# Substitutions in a minibinder against an archaeal SET domain

This site mixes greasy side chains with charges and exposed backbone. A binder must cover the nonpolar patches without leaving polar groups stripped of water and unpaired. The target is an archaeal SET domain-containing protein-lysine N-methyltransferase, and the binder is a 63-residue helical miniprotein. All structures and binding effects here come from modelling, and none has been tested experimentally.

Target sequence: MSMNVIVKKSGIERKGVFAKKDFKEGEVVIIWKPKKIVSKKERKKLPKDEQNHTAPTGDGRYIVMGVPERYVNHSCNPNTYAKNNSSIALNNIRKGEEITCDYSISGIDDWTMKCLCGSKNCRKKVYGNFFKLPKRLQKKYVPYLKDWFKEKFKNKLKEQK

Starting binder: QLPYSFLAQMFYGLPKNAEDFARNLMSASGISEKEFQKLKKKYPKDDEALAKAALEYVQKLLQ

Folding the sequences together gives this model.
């Protein structure tokens, strides 16, 4: 359990992760530890909160996210990015700020969601596919892409101009 | 609503099978392809066991 962040309400019906201290740019904010792999049948028996924080492993099973990382919300003006098993500060973060990331970074899925993050540059509709971001934002985000993503899509990333 | 967490999909990718998941998970945790291949040699025909072993490897690393 990280003593440097806390899970609490972020609006009316959801949780969020909040800083308990100041973080400097580049500092590790959250260390991710995946909880477990479960079968489809086992997933249905989990508490609803856990069911909602899973992803497919590609063989009919699911990986369950750990705490607190499962509660990190999206922002179009995020203050962290994901690298290795960590959330890393994109800039200085003050105590009390909500920890957020941009869910489109390193994404290639076709999901979409409505966004009401309130940032000046809010995209309103967030795509799971990184390559659907505006080209300027794609270029800004290249340094923060996961290593597996950079390798898999290296040719497509070179075509950015 | 989607049946899966958008954040979880961003973290773990969209693997096509258990071997793909295991490789992605270990790579995302900073573990070399060489170490992944060592683990794979222990489970040459059992990708379900490979994925579980990869998770355990990562969990030990993070203790």
């Amino acid at each position: 359990m990280s003593m440097n962040v806390i899970v609490k309400k972020s609006g009316i019906e959801r949780k969020g992760v909040f800083a308990k201290k100041d973080f400097k740019e580049g500092e590790v904010v959250i260390i991710w530890k995946p909880k477990k792999i479960v079968s489809k049948k086992e997933r249905k028996k989990l508490p609803k909160d856990e069911q909602n924080h899973t992803a497919p492993t590609g063989d009919g099973r699911y990986i369950v996210m750990g705490v607190p990382e499962r509660y990190v919300n999206h922002s179009c003006n995020p203050n962290t990015y994901a690298k290795n098993n960590s959330s890393i500060a994109l800039n200085n973060i003050r105590k009390g700020e909500e920890i957020t990331c941009d869910y489109s970074i390193s994404g290639i899925d076709d999901w979409t969601m409505k966004c009401l993050c309130g940032s000046k540059n809010c995209r309103k509709k967030v795509y799971g596919n990184f390559f659907k971001l505006p080209k300027r934002l794609q270029k800004k985000y290249v340094p923060y892409l996961k290593d597996w993503f950079k390798e898999k899509f290296k040719n497509k990333l070179k075509e950015q101009k | 609503q989607l049946p899966y967490s958008f954040l979880a999909q961003m973290f773990y990718g969209l693997p096509k099978n258990a071997e793909d998941f295991a490789r992605n998970l270990m790579s995302a945790s900073g573990i070399s392809e060489k170490e992944f291949q060592k683990l794979k040699k222990k489970y040459p025909k059992d990708d379900e066991a490979l994925a579980k072993a990869a998770l355990e490897y990562v969990q030990k690393l993070l203790q």

Each variant is built on and compared with the reference, the best design so far. Substitutions always refer to the binder.

## A28S and A51Q

A28, in helix 2, hydrogen-bonds through its backbone to target N84 and N85. A51, in helix 4, grazes target I37 and R61. The variant outperforms the start in silico and becomes the reference.

S28 now hydrogen-bonds to target K146, and Q51 to target T57 and R61, while binder E48 loses its backbone bond to R61. Either new polar side chain could explain the gain.

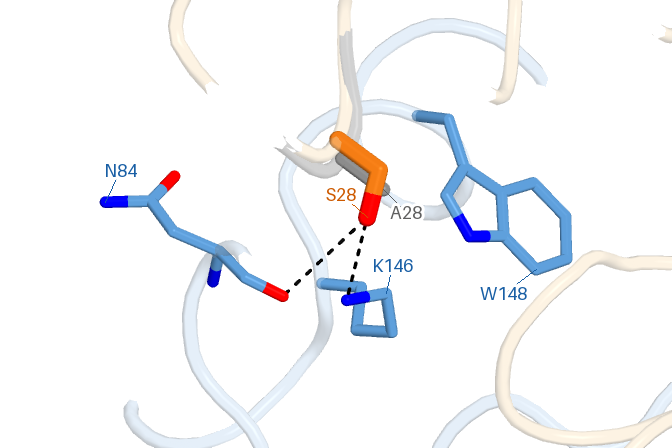
A28S near target N84, K146 and W148, with the old side chain gray, the new one orange and target residues blue. Here and below, any dashes link polar atoms that lie close in one sampled model; the text counts only contacts that most of the models share.

## F6L, F21Y and G30Y

F6, in helix 1, rests against target Y103, W111 and M113; F21, in helix 2, against target T57 and I63. Loop residue G30 has no stable partner. Predicted affinity falls.

L6 keeps the same neighbours and Y30 reaches target W32, P34 and N85, but Y21 loses I63. That lost packing may outweigh the additions.

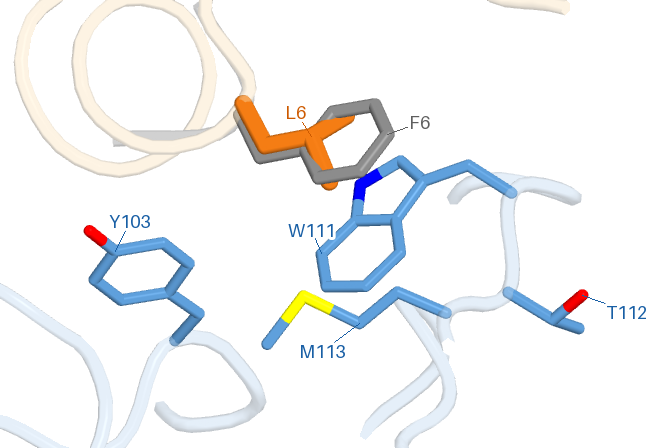
F6L beside target Y103, W111 and M113.

## S29Q

S29, in helix 2, only brushes target N85. Glutamine here is predicted to impair binding.

Q29 packs against target P34, and binder S28 gains a backbone bond to target N85. These added contacts do not explain the decline.

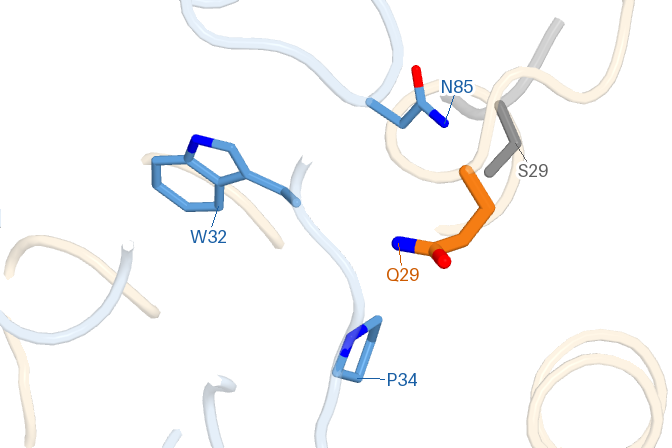
S29Q near target W32, P34 and N85.

## F11M and Y12F

In helix 1, F11 lies against target W32, N84 and N85, and Y12 against target P34 and I63. The pair underperforms badly in silico.

No reliable binding arrangement emerges. Losing either the ring at 11 or the hydroxyl at 12 could be responsible.

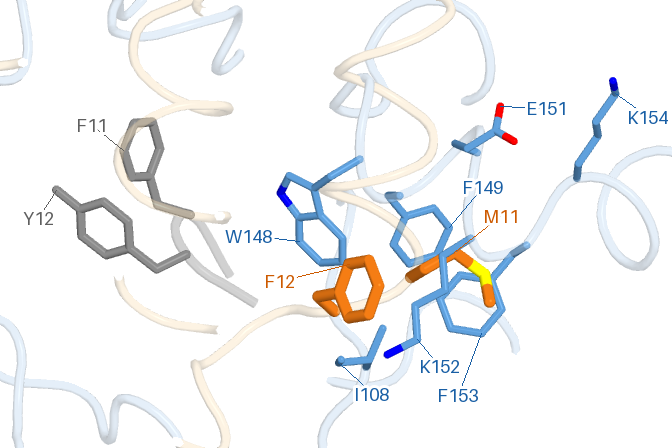
F11M and Y12F overlaid on the reference pose, with target I108, W148 and F149 among the residues drawn.

## M10I and S29L

M10, in helix 1, touches target Y103, I105 and S106, while S29 skims target N85. Predicted affinity drops steeply.

The model cannot place this binder with confidence. Branched isoleucine may fit poorly where flexible methionine sat, though L29 is also suspect.

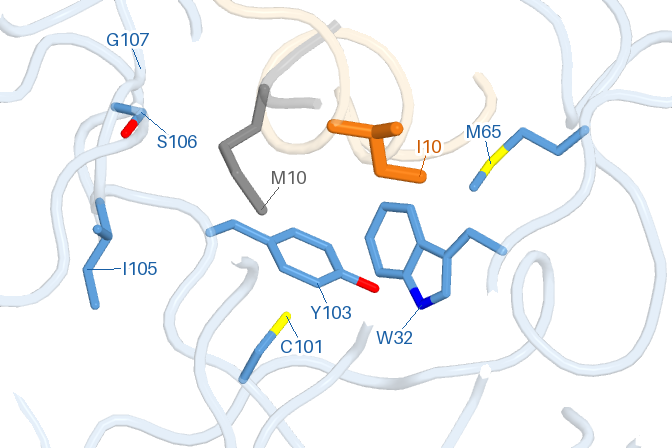
M10I overlaid on the reference pose near target Y103, I105 and S106.

## M10F, S29G and Q51R

M10 and S29 start with those same contacts, and Q51 hydrogen-bonds to target T57 and R61. The combination is predicted to impair binding severely.

Its placement is uncertain. A rigid ring might crowd position 10, glycine might loosen helix 2, and R51 might repel target R61.

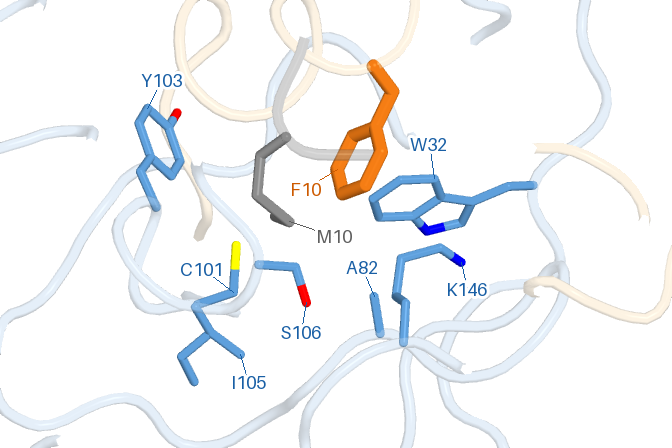
M10F overlaid on the reference pose near target Y103, I105 and S106.

## F6Y, P15R and E48I

F6 meets target Y103, W111 and M113, loop residue P15 meets target T57, and E48, in helix 4, meets target R61. In silico, this variant falls far behind the reference.

Without a dependable pose, the cause stays open. Removing proline may relax the loop, and the charge changes could disfavor approach to target R61.

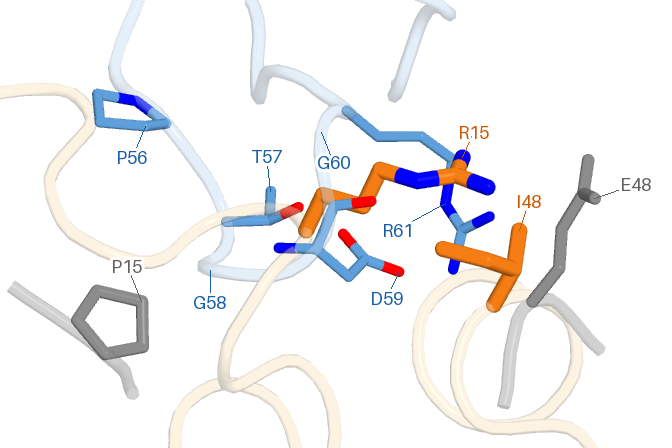
P15R and E48I overlaid on the reference pose near target T57, D59 and R61.

## Q9E and S28A

Q9, in helix 1, hydrogen-bonds to target W111, and S28 to target K146. Modelled affinity falls.

E9 keeps its bond and adds others to the backbone of target I108 and D109, but sits near D109's negative charge. A28 trades the K146 bond for packing on target W32. Repulsion or the lost bond could be the cost.

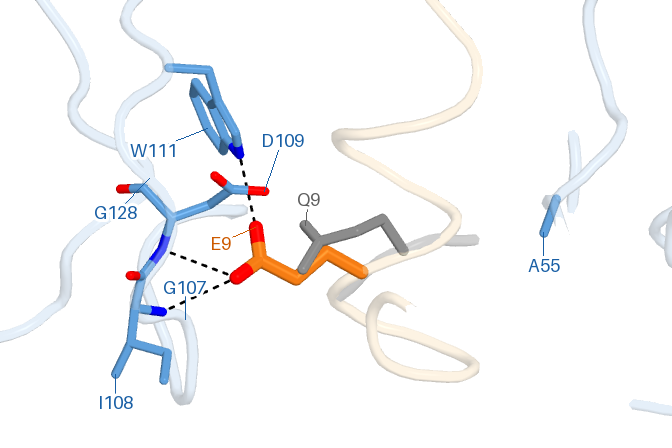
Q9E beside target I108, D109 and W111.

## Y4S, E48Y and V58I

Y4, in helix 1, leans on target P56, and E48 on target R61. V58, in helix 4, has no persistent contact. Predicted affinity rises, and all three substitutions enter the reference.

The binder shifts. S4 contacts target H53 and bonds to the backbone of target N52, Y48 lies against R61, and I58 reaches target P34. Binder P3 and F6 gain packing, while L7 leaves target V72. A smaller residue 4 may let helix 1 reseat, but the contributions cannot be separated.

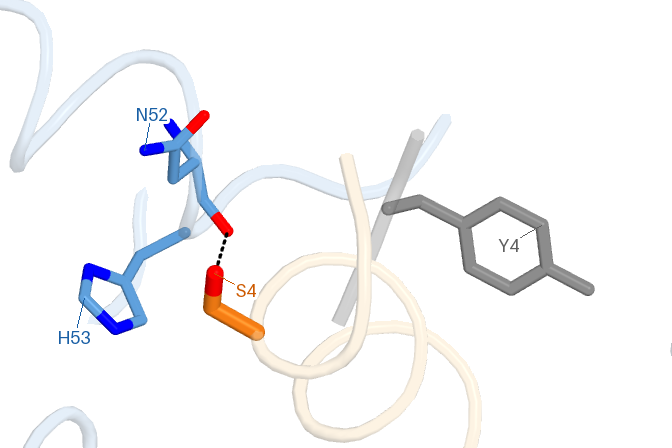
Y4S near target N52 and H53, with the old binder overlaid on the new pose.

## A18D and L25N

In helix 2, A18 touches target D59 and L25 grazes target P34. A large loss of binding is predicted.

The pose moves, leaving D18 without a steady partner and N25 against target I63. Binder D20 and N24 gain polar contacts with target K152 and W148, but binder P15 loses target T57 and F21 loses I63. Repulsion between D18 and D59 plausibly contributes, as may the loss of leucine's nonpolar bulk.

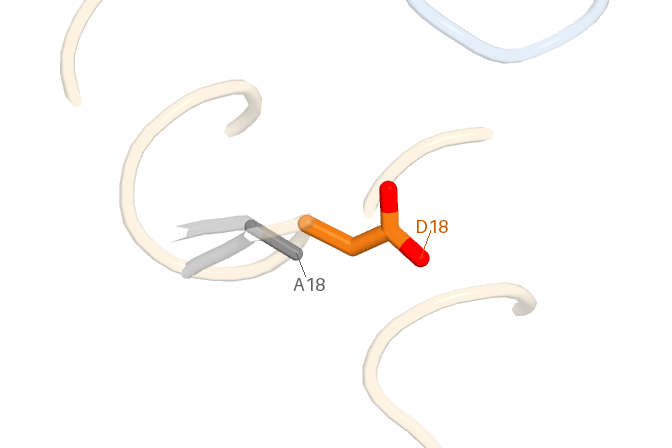
A18D, with the old binder overlaid on the new pose and no target residue near enough to draw.

## Y48D

Y48 packs against target R61. With aspartate in its place, the design underperforms in silico.

D48 forms a salt bridge with R61, yet binder K52 now sits near that positive charge, and binder S5 and Q51 lose bonds to the target backbone. Tyrosine's broad face probably supports this arrangement better than a short, strongly hydrated carboxylate.

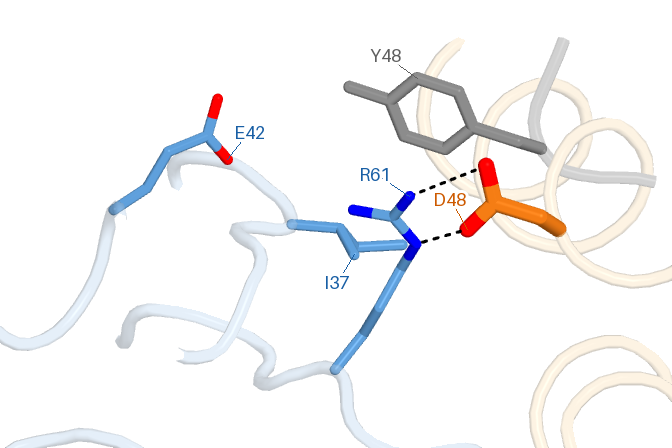
Y48D among target I37, E42 and R61.

## S4N, S28L and Y48W

S4 contacts target N52 and H53, S28 now rests on target N84, and Y48 on target R61. Together these substitutions are predicted to impair binding greatly.

No convincing pose results. Every side chain grows, so crowding is plausible, though its location is unknown.

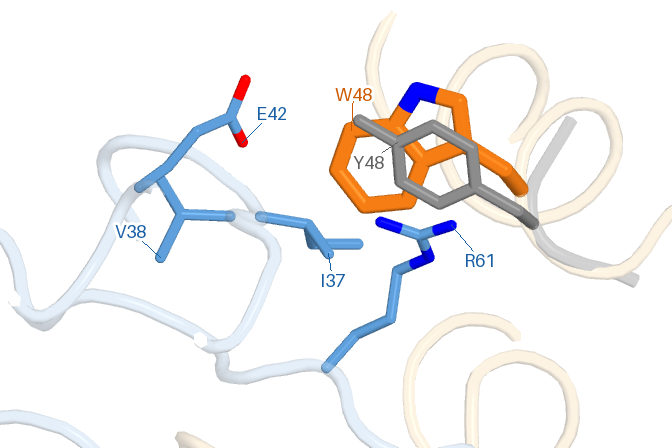
Y48W overlaid on the reference pose near target I37, E42 and R61.

## S4Y, L7F and P15L

S4 sits by target N52 and H53, L7 in helix 1 against target M65, R70 and Y103, and P15 on target T57. Computed affinity plunges.

The binder's position is unresolved. Earlier references tolerated Y4, which casts some suspicion on a bulky F7 or the missing proline.

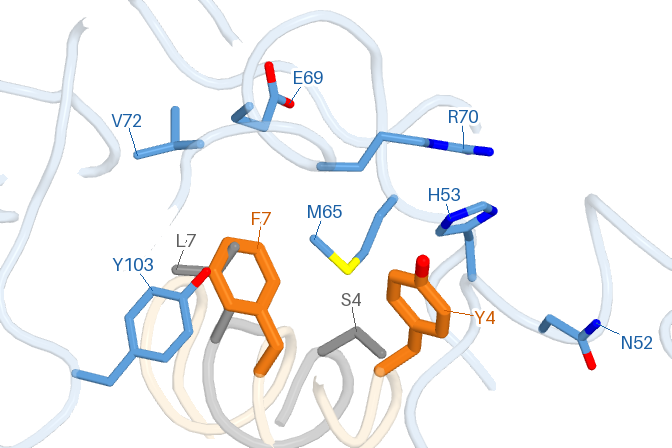
L7F and S4Y with target N52, H53, M65, R70 and Y103.

## S4Q, A8P and Y48S

S4 bonds to the backbone of target N52, A8 in helix 1 nestles against target T54, A55 and M65, and Y48 covers target R61. The variant underperforms by a wide margin in silico.

Q4 adds a hydrogen bond to target R43, P8 adds contact with target H53, and S48 bonds to R61. However, binder P3, F6 and L14 lose packing. Proline, lacking a backbone NH, may distort helix 1, and the ring at 48 is gone too.

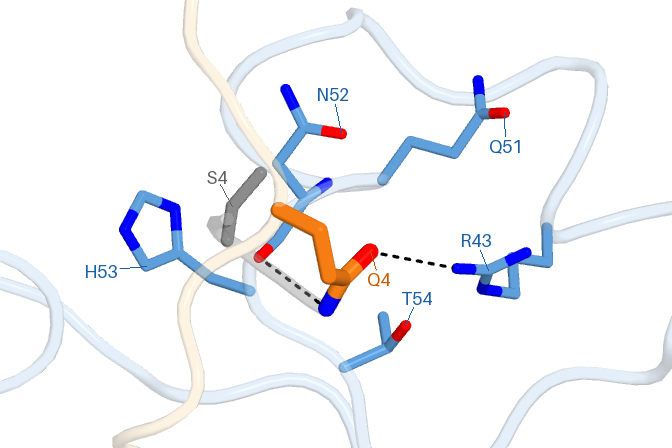
S4Q near target R43, N52 and H53, with the old binder overlaid on the new pose.

## Q1G, Y12I and Q59F

Terminal Q1 has no lasting contact. Y12 packs against target P34 and I63, and Q59, in helix 4, bonds to the backbone of target P34 and K35. Predicted affinity falls sharply.

The model offers no trustworthy pose. Phenylalanine cannot supply Q59's hydrogen bonds, and isoleucine lacks Y12's flat ring; either loss could matter.

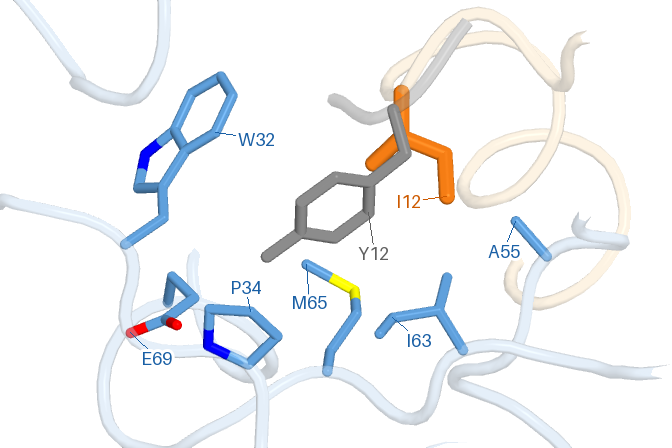
Y12I overlaid on the reference pose near target W32, P34 and I63.

## F11D and F21L

F11 now packs against target W32, M65, E69 and A82, with a backbone bond to target K146. F21 covers target T57 and I63. Modelling predicts much weaker binding.

No pose is well defined. Aspartate would bring charge into a largely nonpolar patch beside acidic E69, while leucine may underfill position 21.

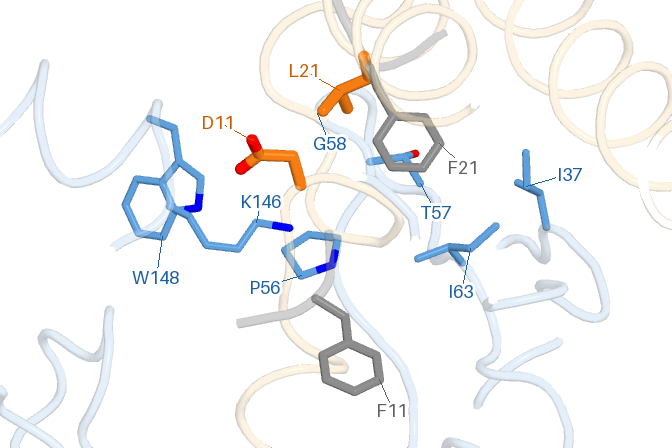
F11D and F21L overlaid on the reference pose near target T57, I63 and K146.

## S28G

S28 rests against target N84. Glycine here is predicted to improve binding, and is kept.

G28 only skims target N84 and N85. Binder Y12 gains target W32 and L25 gains a backbone bond to N85, while F11 loses target A82 and L55 loses target I63. Removing the side chain may let helix 2 settle against this target loop.

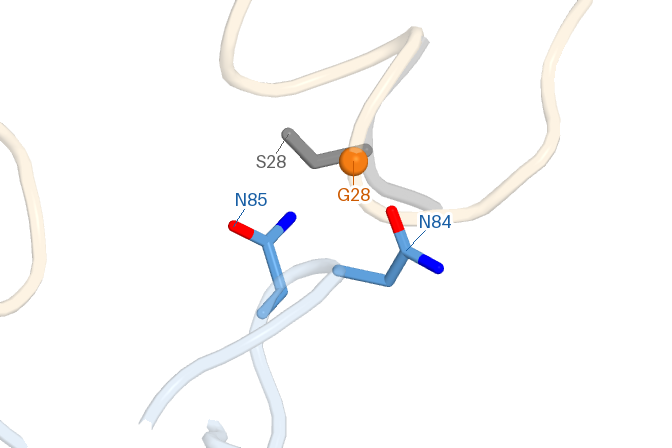
S28G beside target N84 and N85.

## The resulting design

The S28G variant is the best overall. It carries Y4S, A28G, E48Y, A51Q and V58I, has a confidently modelled interface, and far outperforms the start in silico.

Final binder: QLPSSFLAQMFYGLPKNAEDFARNLMSGSGISEKEFQKLKKKYPKDDYALQKAALEYIQKLLQ

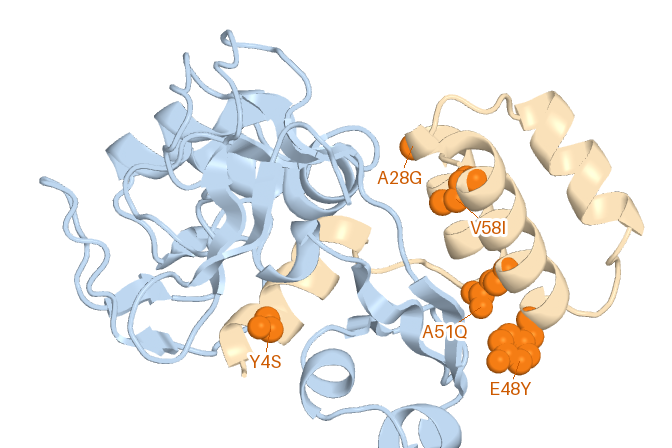
The final complex, with the target pale blue, the binder pale orange and side chains that differ from the start as orange spheres.

## What this target wants

The predictions favor a nonpolar centre: binder L7 and M10 against target Y103, small A8 against target A55 and M65, and aromatic F11, Y12 and F21 over target W32, P34 and I63. Binder P15 rests on target T57, and L55 and I58 extend the packing at target P34. Around this centre, they favor neutral hydrogen-bonding groups: binder S4 at target H53, Q51 at target T57, and Q59 at the backbone of target P34 and K35.

The clearest evidence comes from single substitutions, which prefer glycine to serine at binder position 28, serine to glutamine at 29, and tyrosine to aspartate at 48, even though aspartate pairs with target R61.

More tentatively, since these changes came in groups, the predictions argue against acids near target D59, E69 or D109, proline at binder position 8, bulk at 28, and replacing M10, P15 or the central aromatics. An added contact is no assurance of better predicted binding, so check what the rest of the interface gives up.